The target is the HPt domain-containing protein from Rhizobiales bacterium UBA3134.

Target sequence: MEYSMIELDVLDRNTFGDRQLRDEVLGLFRQQSLELMARLEATTSATDWKISAHKLKGSALGIGAQTVAQLAAQVEQAFFSDNLSSRDAALAPLRRAVEATNREISGLLA

Starting binder: GTIERIERHIELVDRLLAIVGDNPDVAIDVAYLRVGRREYLKALELEPEARRRRFEELKSQFLDIVEGVADMFPDNPEINEIRAEVAG

The two are predicted to dock like this:
Amino acid sequence: MEYSMIELDVLDRNTFGDRQLRDEVLGLFRQQSLELMARLEATTSATDWKISAHKLKGSALGIGAQTVAQLAAQVEQAFFSDNLSSRDAALAPLRRAVEATNREISGLLA
Amino acid sequence: GTIERIERHIELVDRLLAIVGDNPDVAIDVAYLRVGRREYLKALELEPEARRRRFEELKSQFLDIVEGVADMFPDNPEINEIRAEVAG
């Protein structure tokens, strides 16, 4: 039951220690992160790539998900590739971090 | 004084919510804005010294939220005006 993907002290500070707010924003992040990952994997636009990565970074910072924020920042700075294999390789670490974070969120919300 | 500053910040939260309150791209920020508004209202009930300290805490958090929203809508002049006023 160790929650290593989310810095709980940051989350508690951002949510004013309000459990209802904490649960609300964690649920929003779980939904939003999956939508943004799907956009990153499907987009044909360098602009959409950069915007989607930027949004994911901001959302991750908002809940204290530091690894997701760092990896999303790296994706934001990366050059967009229309080669699907190169894109999948570039996104793999971020995808894994989002998955791990969302597993912790599911545990927090249980 | 601090009461007037809190009341102004509640107004700024309401203005920001009117612009982005239904926008899913900033739903986490919107949730934080709604609770922050409630916390500002609670702060008005505090003794003067406690109210001043609480206001500074809440202002710092509100500024962080506004910076994040402004970054998502860099071409919106009303959002940028709100950010500048909270920062001042």

All structures and all shifts in binding described here are computed, not measured.

In the starting binder, our first reference, Glu39 of helix 2 rests against target Phe16. What does Glu39→Asp do?

Prediction: The change is expected to hurt. Asp39 holds no steady contact, and binder Leu58 also loses Phe16. Aspartate keeps the charge but is one carbon shorter, probably too short to reach the ring. The reference stands.

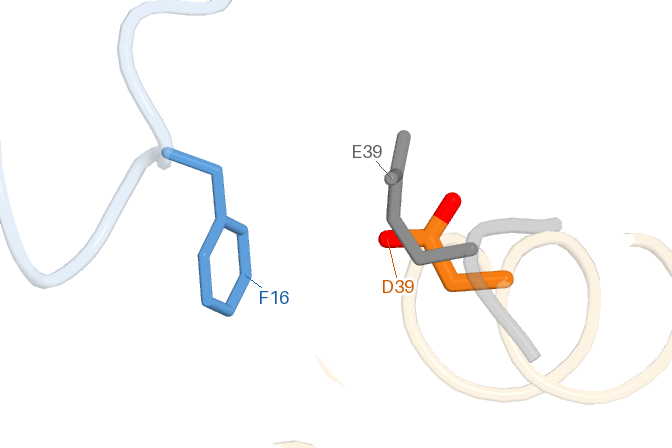
Glu39→Asp beside target Phe16, with the old side chain gray, the new one orange and target residues blue. The close-ups each come from a single predicted structure, whose polar contacts are dashed; some don't hold up in repeat predictions, and the text doesn't count them.

Binder Ile28, in helix 2, sits among target Val25, Leu28, Phe29 and Ser59. How does Ile28→Trp fare?

Prediction: It should hurt, and is not kept. The mutant cannot be placed on the target with confidence, so its contacts are unknown. The bulky indole may not fit this largely hydrophobic site.

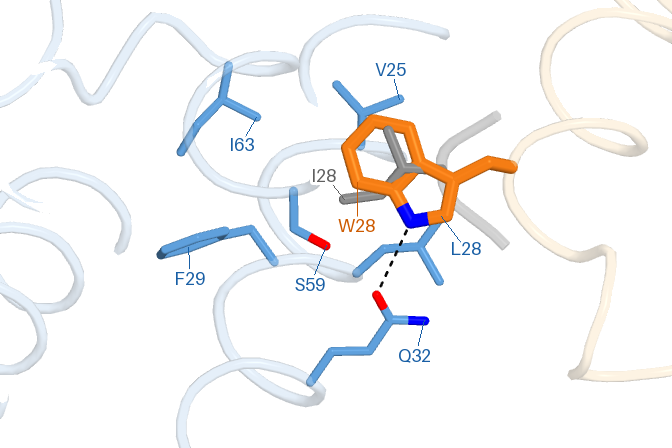
Ile28→Trp with target Val25, Leu28, Phe29 and Ser59.

Binder loop residue Asp25 packs against target Lys55, forms a salt bridge with it, and makes a backbone hydrogen bond to target Gln32. Binder Arg54, in helix 3, only grazes target Phe16. What follows from Asp25→Gln + Arg54→Val?

Prediction: Little difference is expected, and the reference stays. Gln25 makes backbone hydrogen bonds to Gln32 and Lys55, Val54 has no lasting contact, and binder Gln61 loses its bond to the backbone of target Arg13. Binder Asp29 takes over the salt bridge to Lys55, perhaps offsetting the lost charge.

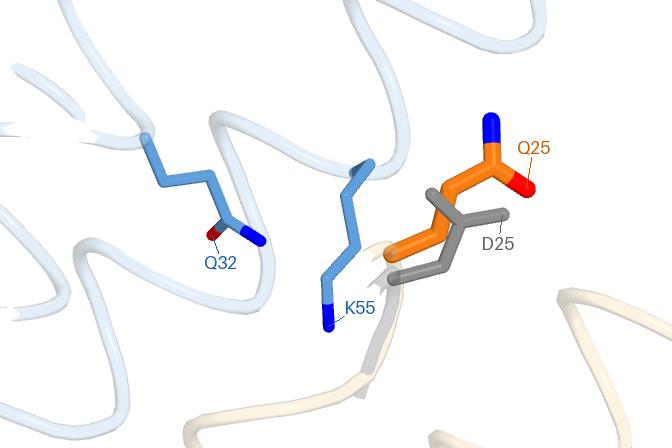
Asp25→Gln with target Gln32 and Lys55.

Binder Tyr32, in helix 2, touches target Asn14, Thr15, Leu21, Val25 and Gly62, and hydrogen-bonds to the Gly62 backbone. What is the effect of Tyr32→Met?

Prediction: This is expected to help greatly, and the mutant becomes the reference. Met32 packs only on Asn14, while binder Ser60 gains a hydrogen bond to target Arg13. The contacts alone do not explain so large a gain. Possibly flexible methionine lets the helix settle better than a rigid ring does.

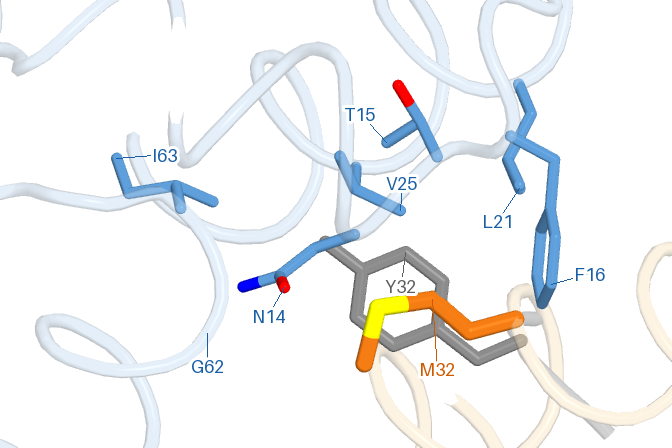
Tyr32→Met with target Asn14, Thr15, Leu21, Val25 and Gly62.

Binder Ala27 lies against target Leu28, next to binder Ile28 in its hydrophobic site. What about Ala27→Arg + Ile28→His?

Prediction: The pair is expected to hurt badly and is dropped. Arg27 still touches target Leu28, but His28 retains only Val25 and Ser59, losing Leu28 and Phe29. A polar ring probably suits this greasy surface poorly, though the arginine may share the blame.

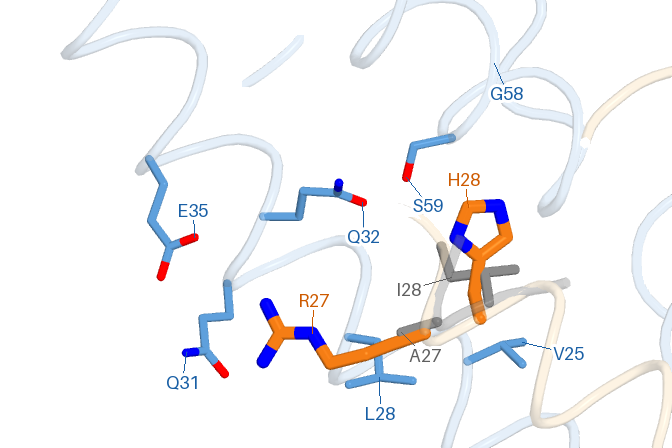
Ala27→Arg + Ile28→His with target Val25, Leu28 and Ser59.

Binder Asp64, in helix 3, forms a salt bridge with target Arg13. Does Asp64→Glu matter?

Prediction: Binding should stay about the same, so the reference is retained. Glu64 keeps the bridge, although binder Ala27 slips off target Leu28. The long, mobile arginine can apparently meet an acid of either length.

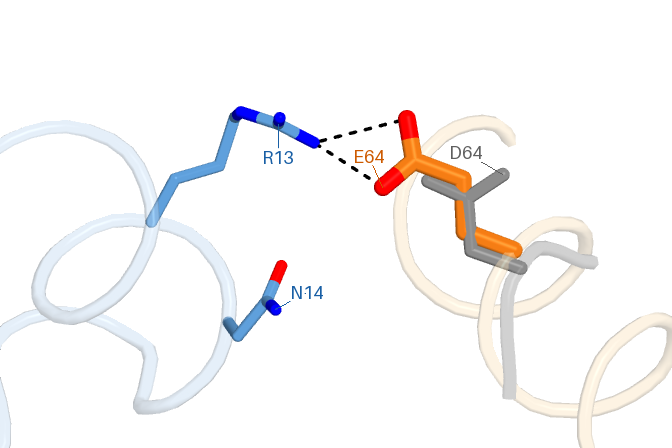
Asp64→Glu with target Arg13 and Asn14.

Binder Asp25 pairs with target Lys55, and binder Glu39 leans on target Phe16. How does Asp25→Tyr + Glu39→Met compare?

Prediction: These changes are expected to hurt severely, and neither is kept. Tyr25 packs on target Leu36 and Lys55 and hydrogen-bonds to target Arg39, but the salt bridge is gone. Met39 still touches Phe16. Removing two acids may cost more than the new contacts repay, but their effects cannot be separated.

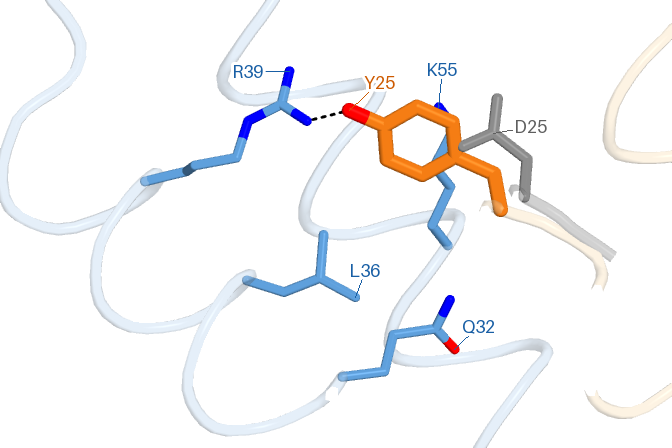
Asp25→Tyr with target Gln32, Leu36, Arg39 and Lys55.

In the reference, binder Asp29 of helix 2 has no steady partner. Binder Gln61, in helix 3, packs on target Arg13 and Phe16 and hydrogen-bonds to the Arg13 backbone. What comes of Asp29→Arg + Gln61→Asn?

Prediction: Together they are expected to help, and both enter the reference. Arg29 hydrogen-bonds to the backbone of target Gly58, and the shorter Asn61 keeps the Arg13 backbone bond and the Phe16 contact. Binder Met32 gains target Gly62, while binder Ser60 lets go of Arg13. Arginine's reach to an exposed carbonyl may contribute, but neither change is tested alone.

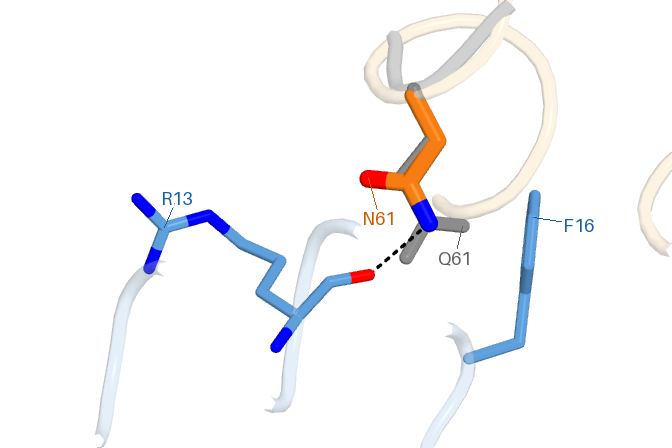
Gln61→Asn with target Arg13 and Phe16.

Binder Pro77, in helix 4, makes no lasting contact with the target. What does Pro77→Glu bring?

Prediction: The effect is expected to be neutral, and the change is left behind. Glu77 is also out of contact, which likely explains the result. Binder Ile28 picks up target Ile63 and binder Met32 picks up target Val25, without evident benefit.

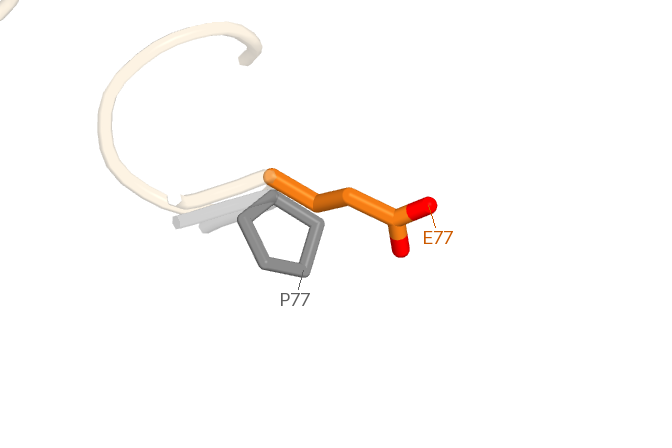
Pro77→Glu, with no target residue near enough to draw.

Binder Gly36, in helix 2, only brushes target Phe16. How does Gly36→Leu turn out?

Prediction: Leucine is expected to help and joins the reference. It packs against Phe16, and binder Ser60 regains its hydrogen bond to target Arg13. The new side chain probably fills space beside the ring, and leucine also favors a helix more than glycine does.

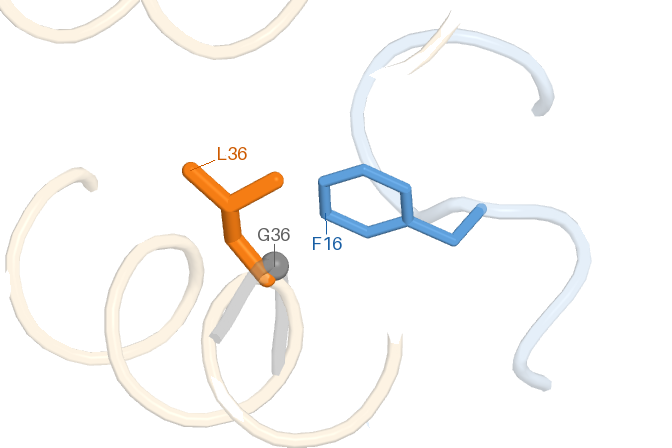
Gly36→Leu beside target Phe16.

Binder Glu39 still lies against target Phe16, now alongside binder Leu36. What happens with Glu39→Trp?

Prediction: Tryptophan is expected to hurt a great deal and is discarded. Trp39 touches Phe16, but the binder adopts a different pose. The large ring may be unable to fit there without disturbing the rest of the interface.

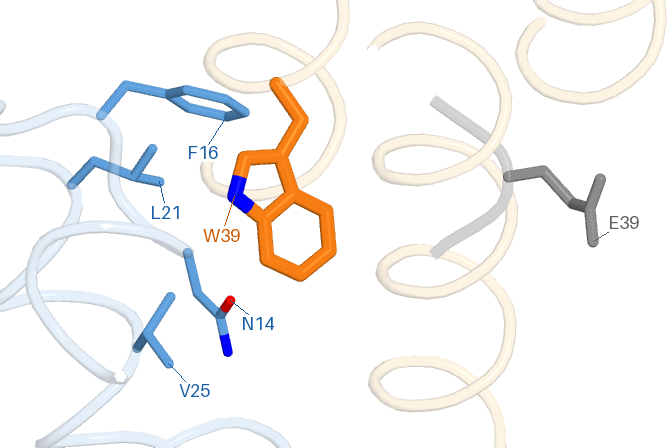
Glu39→Trp with target Asn14, Phe16, Leu21 and Val25, the reference binder overlaid on the mutant's pose.

Binder Ser60, in helix 3, hydrogen-bonds to target Arg13. What is the result of Ser60→Leu?

Prediction: No real shift is expected, and serine stays. Leu60 finds no steady partner, and binder Asp64 loses its salt bridge to Arg13. These polar links may add little because water competes for them.

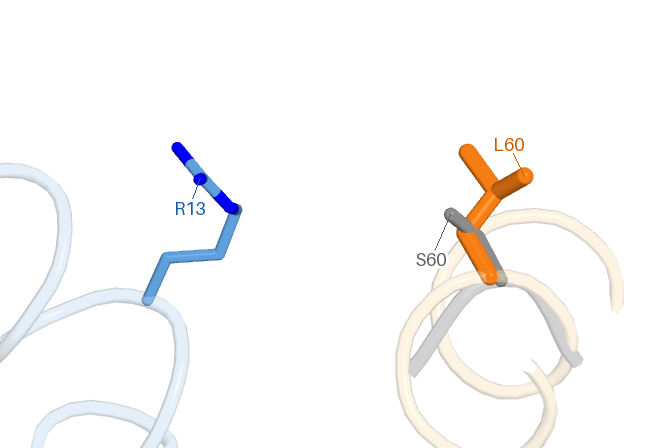
Ser60→Leu beside target Arg13.

Binder Asn61 hydrogen-bonds to the backbone of target Arg13 and touches target Phe16. Where does Asn61→Phe lead?

Prediction: It should hurt sharply, so asparagine remains. Phe61 packs on Arg13 and Phe16 but cannot make the hydrogen bond, and binder Glu39 loses Phe16. Both the missing amide and crowding around the target's ring are plausible causes.

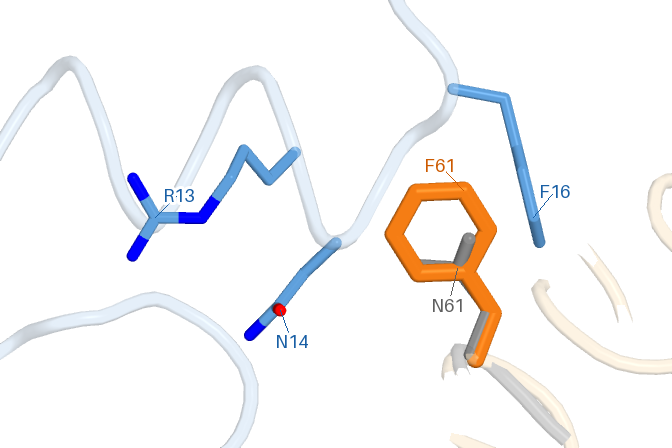
Asn61→Phe with target Arg13, Asn14 and Phe16.

Binder loop residue Pro24 makes a backbone hydrogen bond to target Gln32. What does Pro24→Ser do?

Prediction: The mutant is expected to bind much like the reference, which stands. Ser24 keeps the same bond, presumably because a main-chain interaction depends little on the side chain.

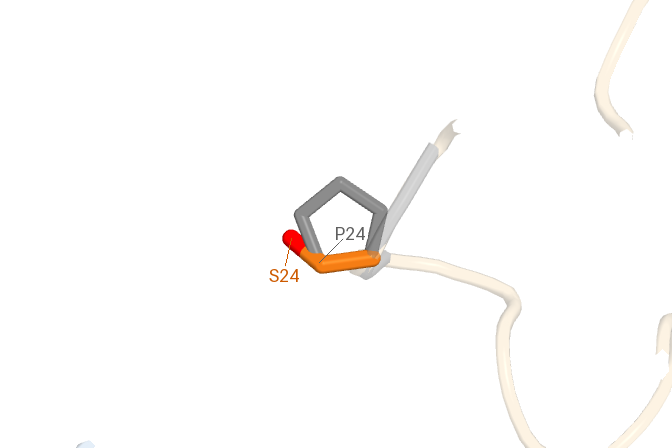
Pro24→Ser, with no target residue close enough to be shown.

Binder Arg29 reaches the backbone of target Gly58, and binder Glu39 meets target Phe16. How does Arg29→Ser + Glu39→Val fare?

Prediction: The combination is expected to hurt and is set aside. Ser29 loses the Gly58 bond, probably for lack of reach, while Val39 still touches Phe16. Binder Met32 loses target Gly62, and binder Asn61 gains a hydrogen bond to target Arg13. Either change could be responsible.

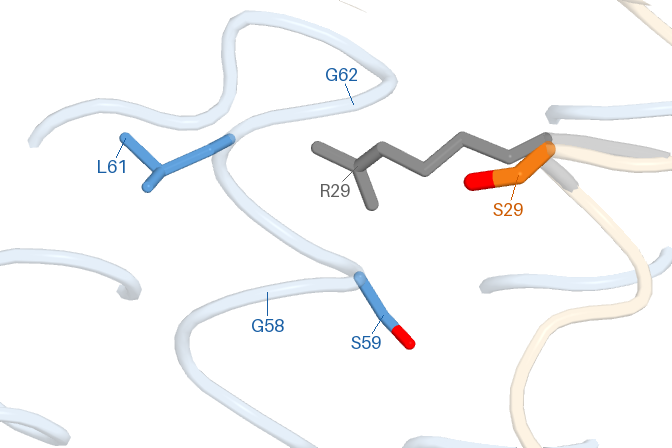
Arg29→Ser with target Gly58, Ser59, Leu61 and Gly62.

Binder Glu39 packs on target Phe16, and binder Asp64 is salt-bridged to target Arg13. What follows from Glu39→Phe + Asp64→Gln?

Prediction: This mutant is expected to hurt binding heavily and is not adopted. Its placement is too uncertain to read contacts from. Glutamine cannot form the salt bridge, and phenylalanine may crowd the site as tryptophan seemed to, but neither cause is isolated.

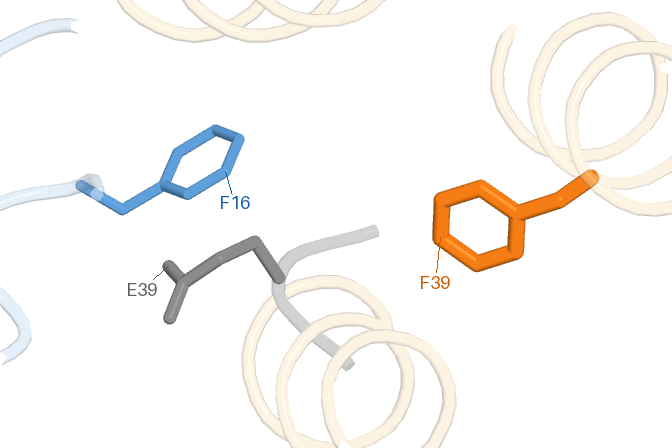
Glu39→Phe beside target Phe16, with the mutant laid onto the reference's pose.

Binder Ile28 contacts target Val25, Leu28, Phe29 and Ser59, while binder Leu36 covers target Phe16. What about Ile28→Val + Leu36→Met?

Prediction: The two are expected to hurt, leaving the reference as it is. Val28 touches Val25 and target Gly62 but gives up Leu28, Phe29 and Ser59. Met36 stays on Phe16, and binder Asn61 adds a hydrogen bond to target Arg13. Valine probably underfills its site, though methionine may also play a part.

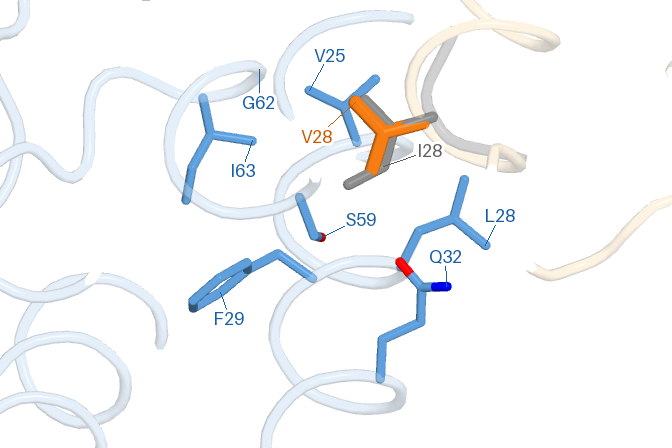
Ile28→Val with target Val25, Leu28, Phe29, Ser59 and Gly62.

The best design carries Asp29→Arg + Tyr32→Met + Gly36→Leu + Gln61→Asn. It is predicted to bind far better than the starting binder, with a confidently modelled interface.

Final binder: GTIERIERHIELVDRLLAIVGDNPDVAIRVAMLRVLRREYLKALELEPEARRRRFEELKSNFLDIVEGVADMFPDNPEINEIRAEVAG

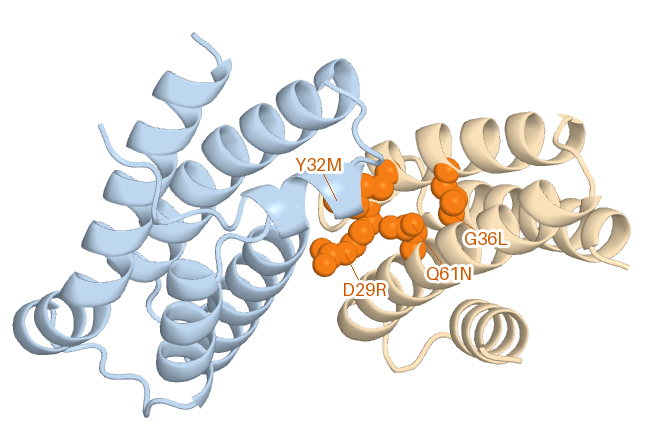
The final complex, with the target pale blue, the binder pale orange and the side chains that differ from the start as orange spheres.

For this target, the predictions favor medium-sized hydrophobic side chains along binder helix 2. Isoleucine at 28 fits among target Val25, Leu28, Phe29 and Ser59, and mutants with a larger, smaller or more polar residue there all do worse. Methionine is strongly preferred to tyrosine at 32, near target Asn14 and Gly62. Leucine at 36 joins binder Val35, Glu39 and Leu58 around target Phe16. Glutamate is best left at 39: every mutant replacing it loses ground, even when the Phe16 contact survives.

The predictions also favor polar groups that reach the target's backbone: binder Arg29 to Gly58 and binder Asn61 to Arg13, though their benefit is seen only as a pair. Binder Asp25, Arg38 and Asp64 complement the charges of target Lys55, Asp18 and Arg13, and binder Asp71 and Met72 meet target His54, but none is shown to be essential. Binder positions 24, 60 and 77 tolerate the changes tried, and 64 accepts either acid. The main thing to avoid is a bulky aromatic ring at binder position 28, 32, 39 or 61, even where it offers more contact.